A binder for this site on a carboxymuconolactone decarboxylase family protein from Rosenbergiella faced a mixed chemical problem. Helices presented leucine, isoleucine and valine side chains, which favor nonpolar partners, but beside them lay an arginine and a glutamate, which are costly to bury without polar compensation. The target's N-terminal loop bordered this surface.

Target sequence: MSSPLNPLQRAFIPIAVATALGDMPQLDQAIEQGLNQQLPISIAKEVMVHLYAYVGFPRSLNALNTLLTVVKRRKEQGIIDVEGDSSPTPTLQADSLRVGTANQTALVGQPVTGELFEFCPAIDQLLKAHLFGDLFQRPQLSWRDRELSTLCALSVMSVVSSQ

Starting nanobody: QVQLAESGGGLVQPGGSLRLSCSASGGRLIILVMGWYRQAPGKQRELVASILMFFSKDTNYADSVKGRFTISRDNVEKRVYLEMNNLKPEDTAVYYCNAEDVYGQYWGQGTQVTVSS

In silico complex, binder last:
Amino acid sequence: MSSPLNPLQRAFIPIAVATALGDMPQLDQAIEQGLNQQLPISIAKEVMVHLYAYVGFPRSLNALNTLLTVVKRRKEQGIIDVEGDSSPTPTLQADSLRVGTANQTALVGQPVTGELFEFCPAIDQLLKAHLFGDLFQRPQLSWRDRELSTLCALSVMSVVSSQ
Amino acid sequence: QVQLAESGGGLVQPGGSLRLSCSASGGRLIILVMGWYRQAPGKQRELVASILMFFSKDTNYADSVKGRFTISRDNVEKRVYLEMNNLKPEDTAVYYCNAEDVYGQYWGQGTQVTVSS
């Protein structure tokens, strides 16, 4: 009986960590190790896409560029990596706020409201529409794996912050 | 480092019940998984039950304990429990609490469970 983290999750955890730290040498090694364990390139991409909401576009884009560099390097070495799901990206729904509100409610178990969101409705709308709508409706990662990616990022961002 | 403190082991008759408890303290990183492993004399350590410490609460059980053992958690106190019912002599082992973060796994000192007539 193995750990409740499956091999796919174990492969992308170091990638999520290094992306959040902004440590591109560490990320390069994590990607090599993940691809050697047959992590699909599509999953690595989507972890980095997902994480922009927590680490910002600069770290997410740097991570994607590092992934591109590693994949090209391995191809030149004759290594055949698993591409993963090549299906077209589904059309996002036009009403991301409505979809994201429903997704957030499903994830949390109740509608999310509060004084902060009344104080700053813009952040409420962006969280619902973009994070829980646009990102969470993408099929390339399950909701569970998105949450795991988030926890990896928050774990190491908190440690860095506290130092 | 994460420190794990186990309790609840002991001697029990076949068919009896025990409840193990483990608390996690220290450590700076978010704990992703907690669980229980066991090791009988002359055997390898094996997973008994584990639980994700985030939203989904997904659990995993060894086939030999399904339906008899239940793992649960208390995220506020960073604690997990193993309810062991209908215990059998083959459940006799040292039971170890385990926690996992992004770096790897941490282990408790172990607690003896003995099921004997």

Residues are numbered sequentially along each chain, not by an antibody convention. All structures and changes in binding were computed, and none was measured.

In the starting model, the binder's L29 and I30 in CDR1 lay against the target between L151 and V159. Binder L32 and F54 shared target L148 and L151, while binder V33, L47 and S50 met the N-terminal loop. Binder D58 and E100 formed salt bridges with target R144 and R10, respectively. Each step modified the best design so far, called the parent.

## Step 1: CDR3

The V102->P variant was predicted to bind less favorably than the parent. The valine had touched target I13, V17 and C152, and proline no longer reached C152. In CDR1, L29 lost target V159, while I30 lost target L154 and its backbone hydrogen bond to S155. Proline's constrained backbone may have shifted the neighboring loop.

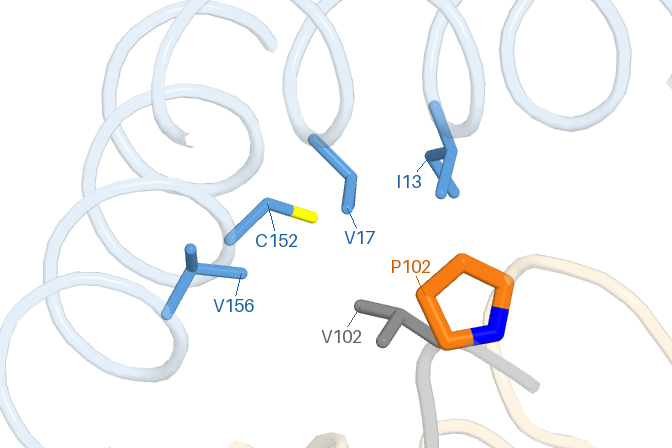
V102->P beside target I13, V17 and C152, with the old side chain gray, the new one orange and target residues blue. These views use one predicted model apiece and draw its polar contacts as dashes; a bond that most other predictions lack is treated as absent in the text.

## Step 2: All three loops

With V33->I/D58->G/V102->L in place, predicted binding was far worse, and no reliable complex emerged. The substitutions enlarged the valines facing target P4 and L5 and the patch around I13, and removed the carboxylate paired with target R144. Crowding or the lost salt bridge could have been responsible.

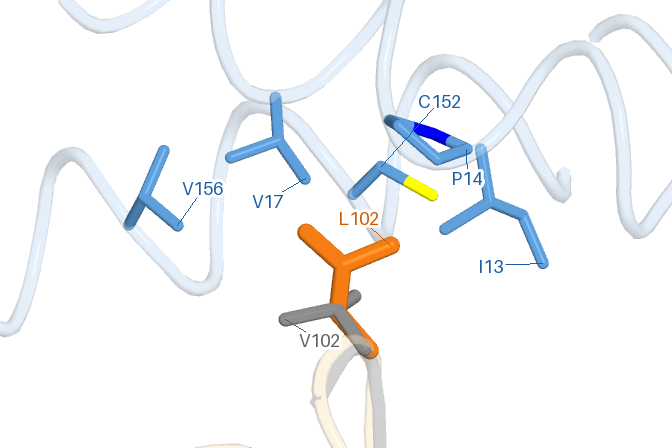
V102->L laid onto the parent's pose, near target I13, V17 and C152.

## Step 3: CDR2

The computed outcome of F55->K was a gain in binding. Phenylalanine had rested against target L107 and E147. Lysine kept contact with L107 and hydrogen-bonded to its backbone, while its own backbone bonded to E147. Binder L52 also reached target L5. A flexible chain with a polar tip apparently suited this partly polar spot better than a ring. This variant became the parent.

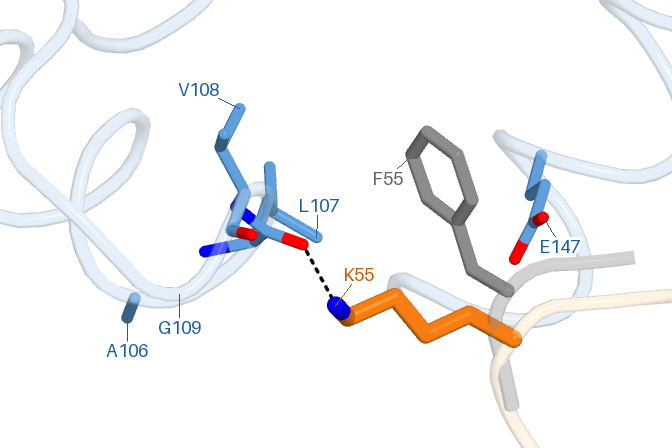
F55->K beside target L107, V108 and E147.

## Step 4: All three loops

The I30->Y/K55->P/V102->I variant was computed to bind less well than the parent. Tyrosine retained the isoleucine's partners and made a backbone hydrogen bond to target S155, but I102 lost target I13. P55 gave up target L107 and the lysine's hydrogen bonds. Proline has no backbone NH to donate, making it a plausible, though unisolated, cause.

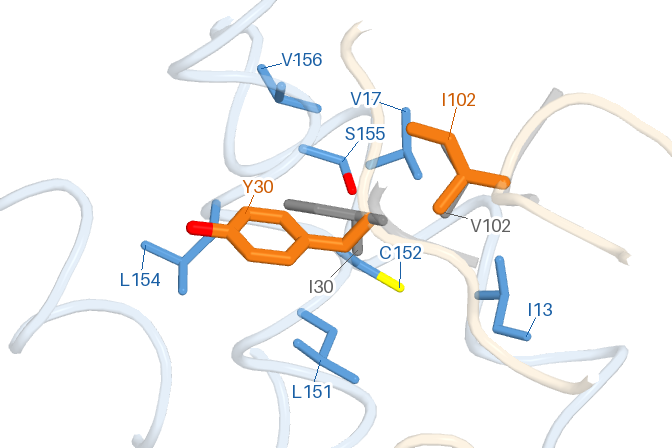
V102->I and I30->Y near target V17, C152, L154 and S155.

## Step 5: All three loops

Carrying L32->G/F54->V/E100->R, the binder was expected to bind far worse, and it could not be placed with confidence. Glycine and valine withdrew much of the nonpolar surface covering target L148 and L151. Arginine put a positive charge where glutamate had paired with target R10. Either change could have undermined the interface.

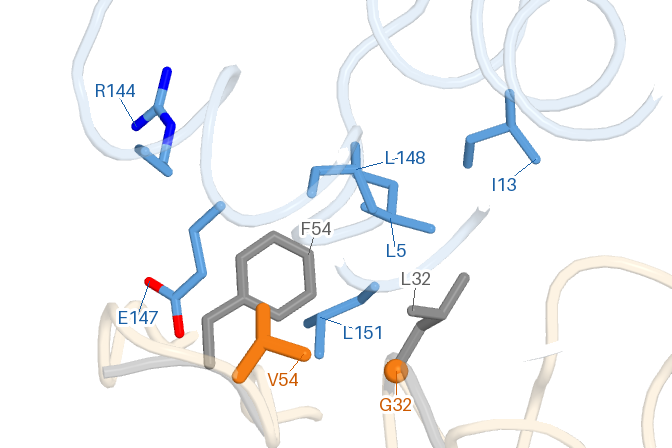
F54->V and L32->G laid onto the parent's pose, near target L148 and L151.

## Step 6: CDR2

S56->T produced no real change in predicted binding. Threonine leaned on target R144 as serine had, keeping the hydroxyl and adding a methyl group. New contacts from binder D58 to target R144 and from binder Y103 to target V156 brought no evident advantage, and the parent was retained.

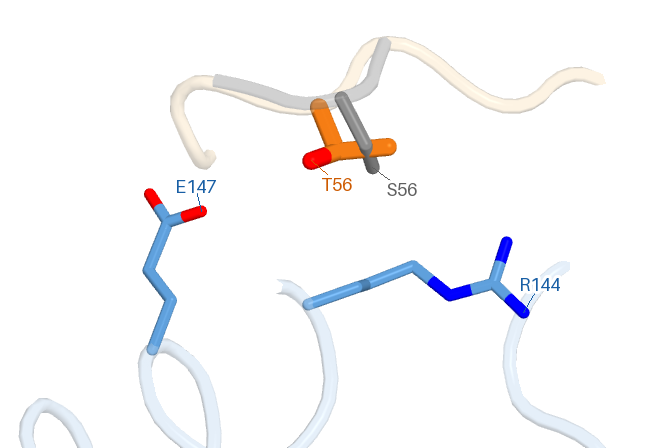
S56->T beside target R144 and E147.

## Step 7: CDR1 and CDR3

For L32->F/Y103->D/G104->S, predicted binding was far weaker, with no dependable pose. Leucine had fitted against target L148 and L151, where a rigid ring may have been too bulky. Y103 had only grazed target V156 and V159, and G104 had no persistent partner, but the new charge or the loss of glycine's flexibility could also have disturbed CDR3.

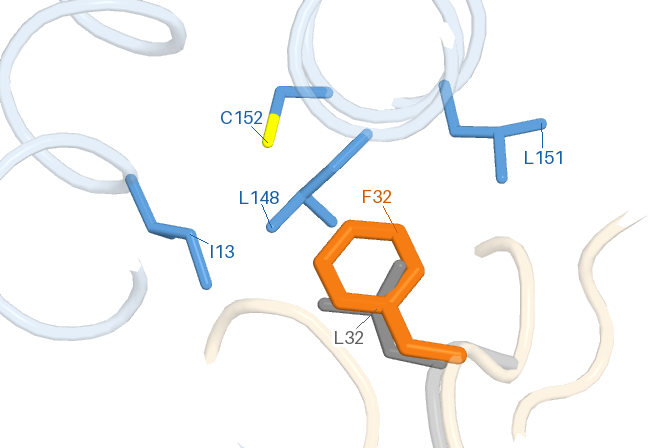
L32->F near target I13, L148, L151 and C152.

## Step 8: CDR2

With L52->Y/F54->L/S56->T, the binder was predicted to bind better. Position 52 left target P4 and L5 to lie against Q9 and R144, hydrogen-bonding to Q9. L54 kept the phenylalanine's partners and added target R144, while T56 bonded to target E147 through both backbone and side chain. Framework Y37 gained a bond to the backbone of target S2, although K55 lost its bond to target L107.

Threonine alone had been neutral, so the benefit probably arose from the other substitutions or from the combination. All three passed into the new parent.

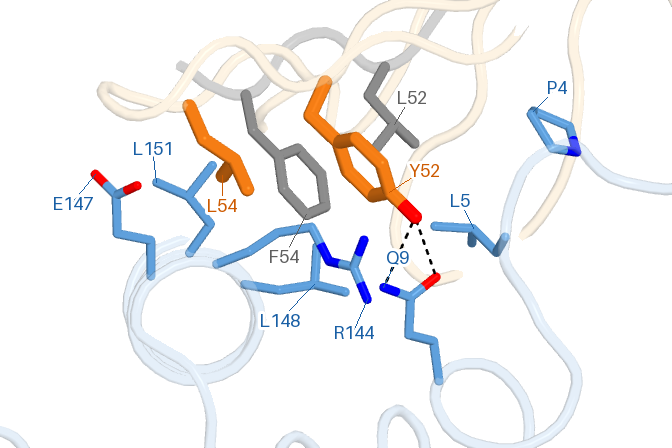
F54->L and L52->Y among target Q9, R144, E147 and L148.

## Step 9: CDR1 and CDR2

The predicted result of I30->L/Y52->W/T56->E was a large loss of binding. L30 kept target L151 but let go of L154 and S155. Tryptophan found target L5, R144 and L148 but lacked the bond to Q9. Glutamate replaced the threonine's hydrogen bonds with a negative charge close to target E147, a likely source of repulsion.

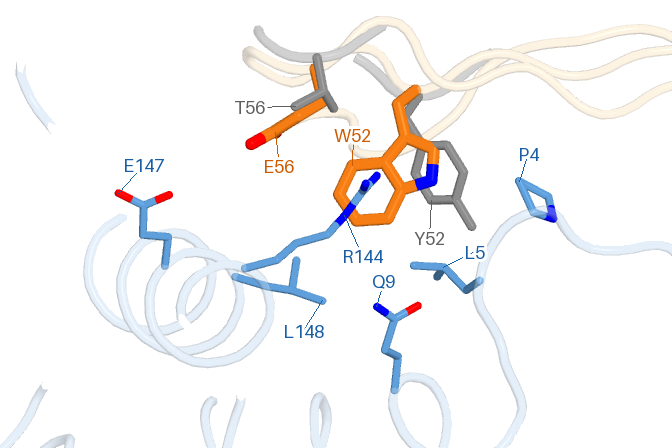
Y52->W and T56->E near target Q9, R144 and E147, with the parent laid onto the new pose.

## Step 10: CDR2

The Y52->A/L54->V/D58->V variant was computed to bind far less favorably and settled into no convincing pose. Each replaced residue had touched target R144. Together the substitutions removed the bond to target Q9, shortened the side chain against L148 and L151, and abolished the salt bridge to R144, probably leaving CDR2 too little to hold.

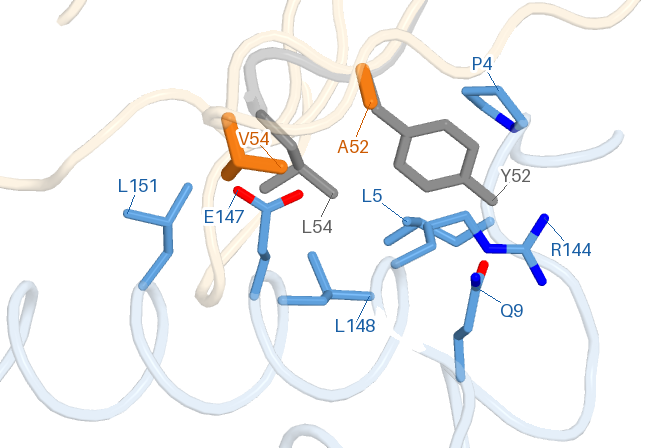
L54->V and Y52->A laid onto the parent's pose, near target Q9, R144 and L148.

## Step 11: CDR1 and CDR2

Once I30->K/L32->R/L54->F was introduced, expected binding fell sharply, and the pose became uncertain. Positive charges replaced the aliphatic residues around target L151. Phenylalanine had been accommodated at 54 before, so suspicion fell on the charges, especially an arginine facing target L148 and L151, whose side chains could not compensate it.

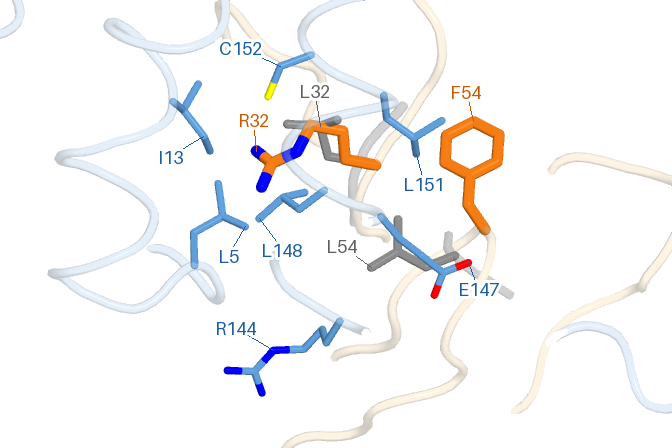
L32->R and L54->F laid onto the parent's pose, near target L148, L151 and C152.

## Step 12: CDR2

Y52->L/L54->F/K55->R led to a loss of computed binding. L52 returned to target P4 and L5, giving up Q9, and F54 lost target E147. Arginine bonded to the backbone of target L107 but lacked the lysine's contacts with V108 and E147, and T56 lost its side-chain bond to E147. A looser hold on that glutamate may have contributed.

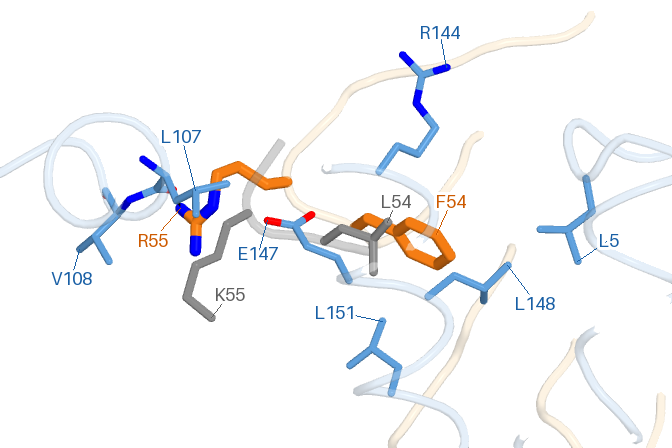
L54->F and K55->R near target L107, E147 and L148.

## Step 13: CDR1 and CDR2

The I30->Y/S50->F/L54->I variant was predicted to bind more favorably than the parent. Y30 kept target L151, L154 and S155 and added a backbone hydrogen bond to S155. F50 offered target P4 an aromatic face, a common partner for proline. I54 lost target L151, while binder Y52 gained L148. The improvement came even though D58 lost its salt bridge to target R144. No substitution could be credited alone, and all three were carried forward.

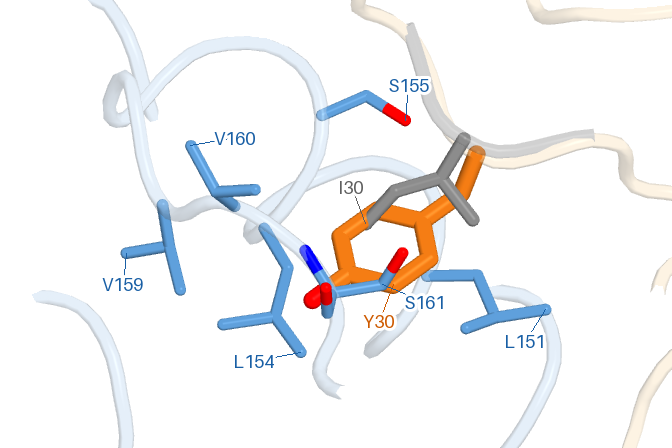
I30->Y beside target L151, L154 and S155.

## Step 14: CDR1

With Y30->H in place, predicted binding was about the same. Histidine preserved the contacts with target L151, L154 and S155, including the backbone hydrogen bond, suggesting that a smaller, more polar ring sufficed. The parent kept its tyrosine.

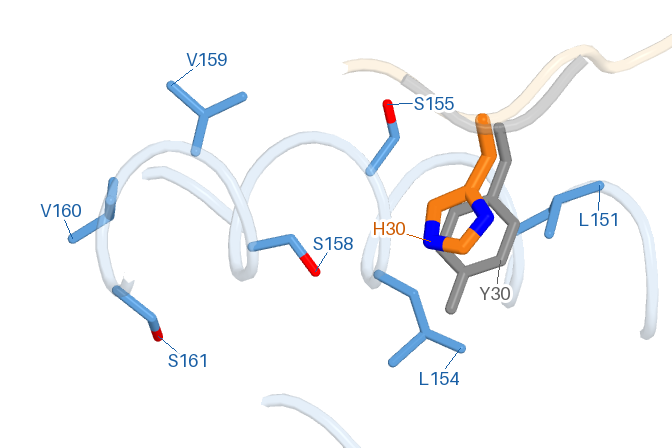
Y30->H beside target L151, L154 and S155.

## Step 15: CDR2

The modelled outcome of F50->I/Y52->M/I54->L was a large loss of binding. I50 still touched target P4, but M52 exchanged target Q9, R144 and L148 for L5, and L54 traded L148 for L151. Salt bridges from binder D58 and E100 to target R144 and R10 returned without rescuing the design. Losing both aromatic rings, and with them some close packing, was a plausible explanation.

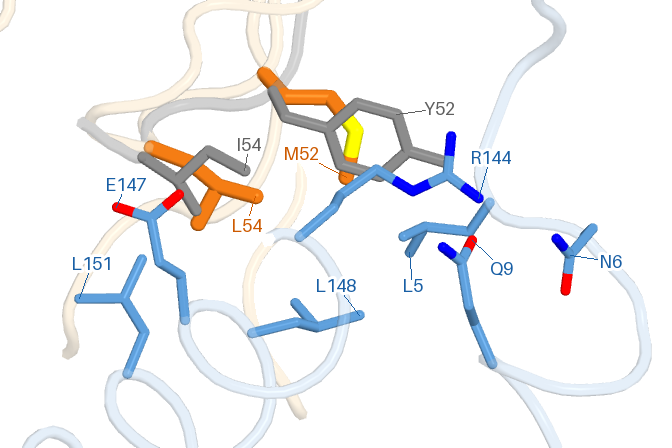
I54->L and Y52->M near target L5, Q9, R144 and L148.

## Step 16: CDR1 and CDR2

The Y30->K/Y52->L/K55->R variant was predicted to bind about as favorably as the parent, which was retained. Lysine reproduced the tyrosine's contacts, presumably through its methylene chain, making it a less likely culprit in step 11. L52 kept only target R144, and T56 lost its backbone bond to target E147. R55 formed a salt bridge with E147, perhaps offsetting those losses. The bond to target Q9 was apparently dispensable in this setting.

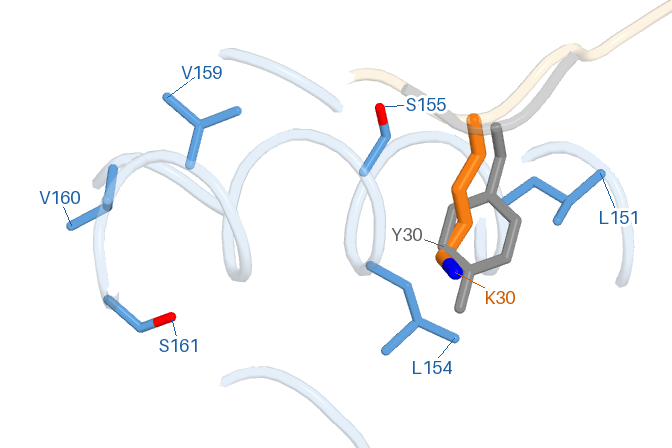
Y30->K beside target L151, L154 and S155.

## Step 17: CDR1

Bearing Y30->F, the binder was expected to bind much as before. The ring still covered target L151, L154 and S155, although the backbone bond to S155 was absent. Neither that bond nor the hydroxyl appeared essential, and the parent was unchanged.

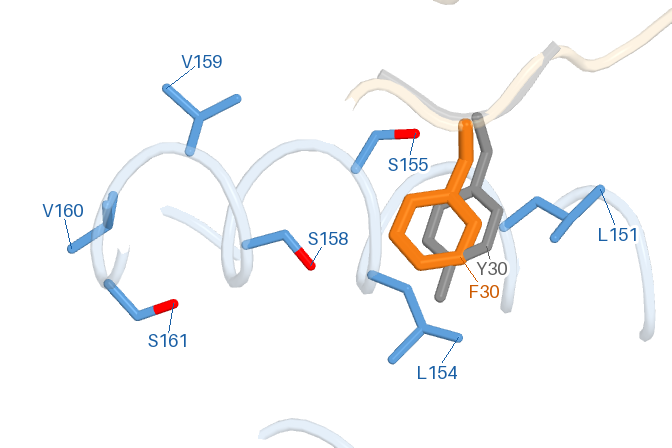
Y30->F beside target L151, L154 and S155.

## Step 18: CDR1

R28->L brought no real change in computed binding. Arginine had only brushed target S158, and leucine scarcely reached V159, as befitted a peripheral position. Binder Y30 gained target S158 while losing L151 and its bond to S155, with no net effect. The substitution was not kept.

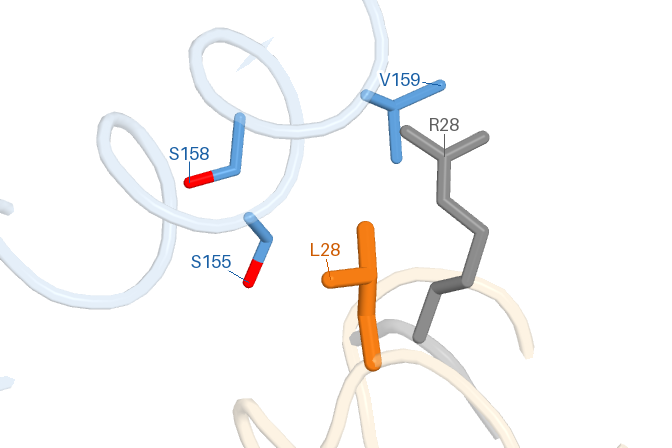
R28->L near target S155, S158 and V159.

## What the predictions favored

The best design overall came from step 13 and differed from the start by I30->Y/S50->F/L52->Y/F54->I/F55->K/S56->T. Its interface was modelled with confidence, and its predicted binding was far better than that of the starting nanobody.

Final sequence: QVQLAESGGGLVQPGGSLRLSCSASGGRLYILVMGWYRQAPGKQRELVAFIYMIKTKDTNYADSVKGRFTISRDNVEKRVYLEMNNLKPEDTAVYYCNAEDVYGQYWGQGTQVTVSS

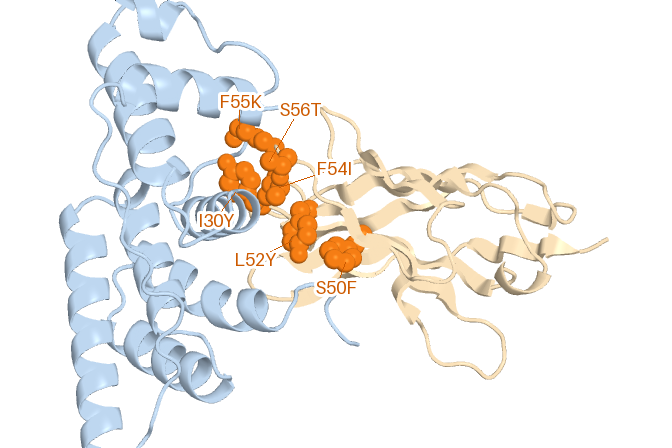
The final complex, with the target pale blue, the binder pale orange and side chains that differ from the start as orange spheres.

The predictions favored nonpolar cover for the target's helices: binder L32 against L148 and L151, leucine or isoleucine at 54 beside L148, and V102 against I13, V17 and C152. Binder V33, L47 and F50 surrounded target P4. Position 30 was permissive, accepting tyrosine, histidine, phenylalanine and, in one combination, lysine.

The polar part of the site favored side chains that could both pack and hydrogen-bond. These were lysine at binder position 55 near target L107 and E147, the only gain traced to a single substitution, together with tyrosine at 52 beside Q9 and a small hydroxyl residue at 56. The starting salt bridges were absent from the final model.

The predictions disfavored proline at 102. On the weaker evidence of combined substitutions, they also argued against proline at 55, replacing L32, shrinking 54 to valine, removing the rings at 50 and 52 together, and placing a carboxylate at 56 beside target E147.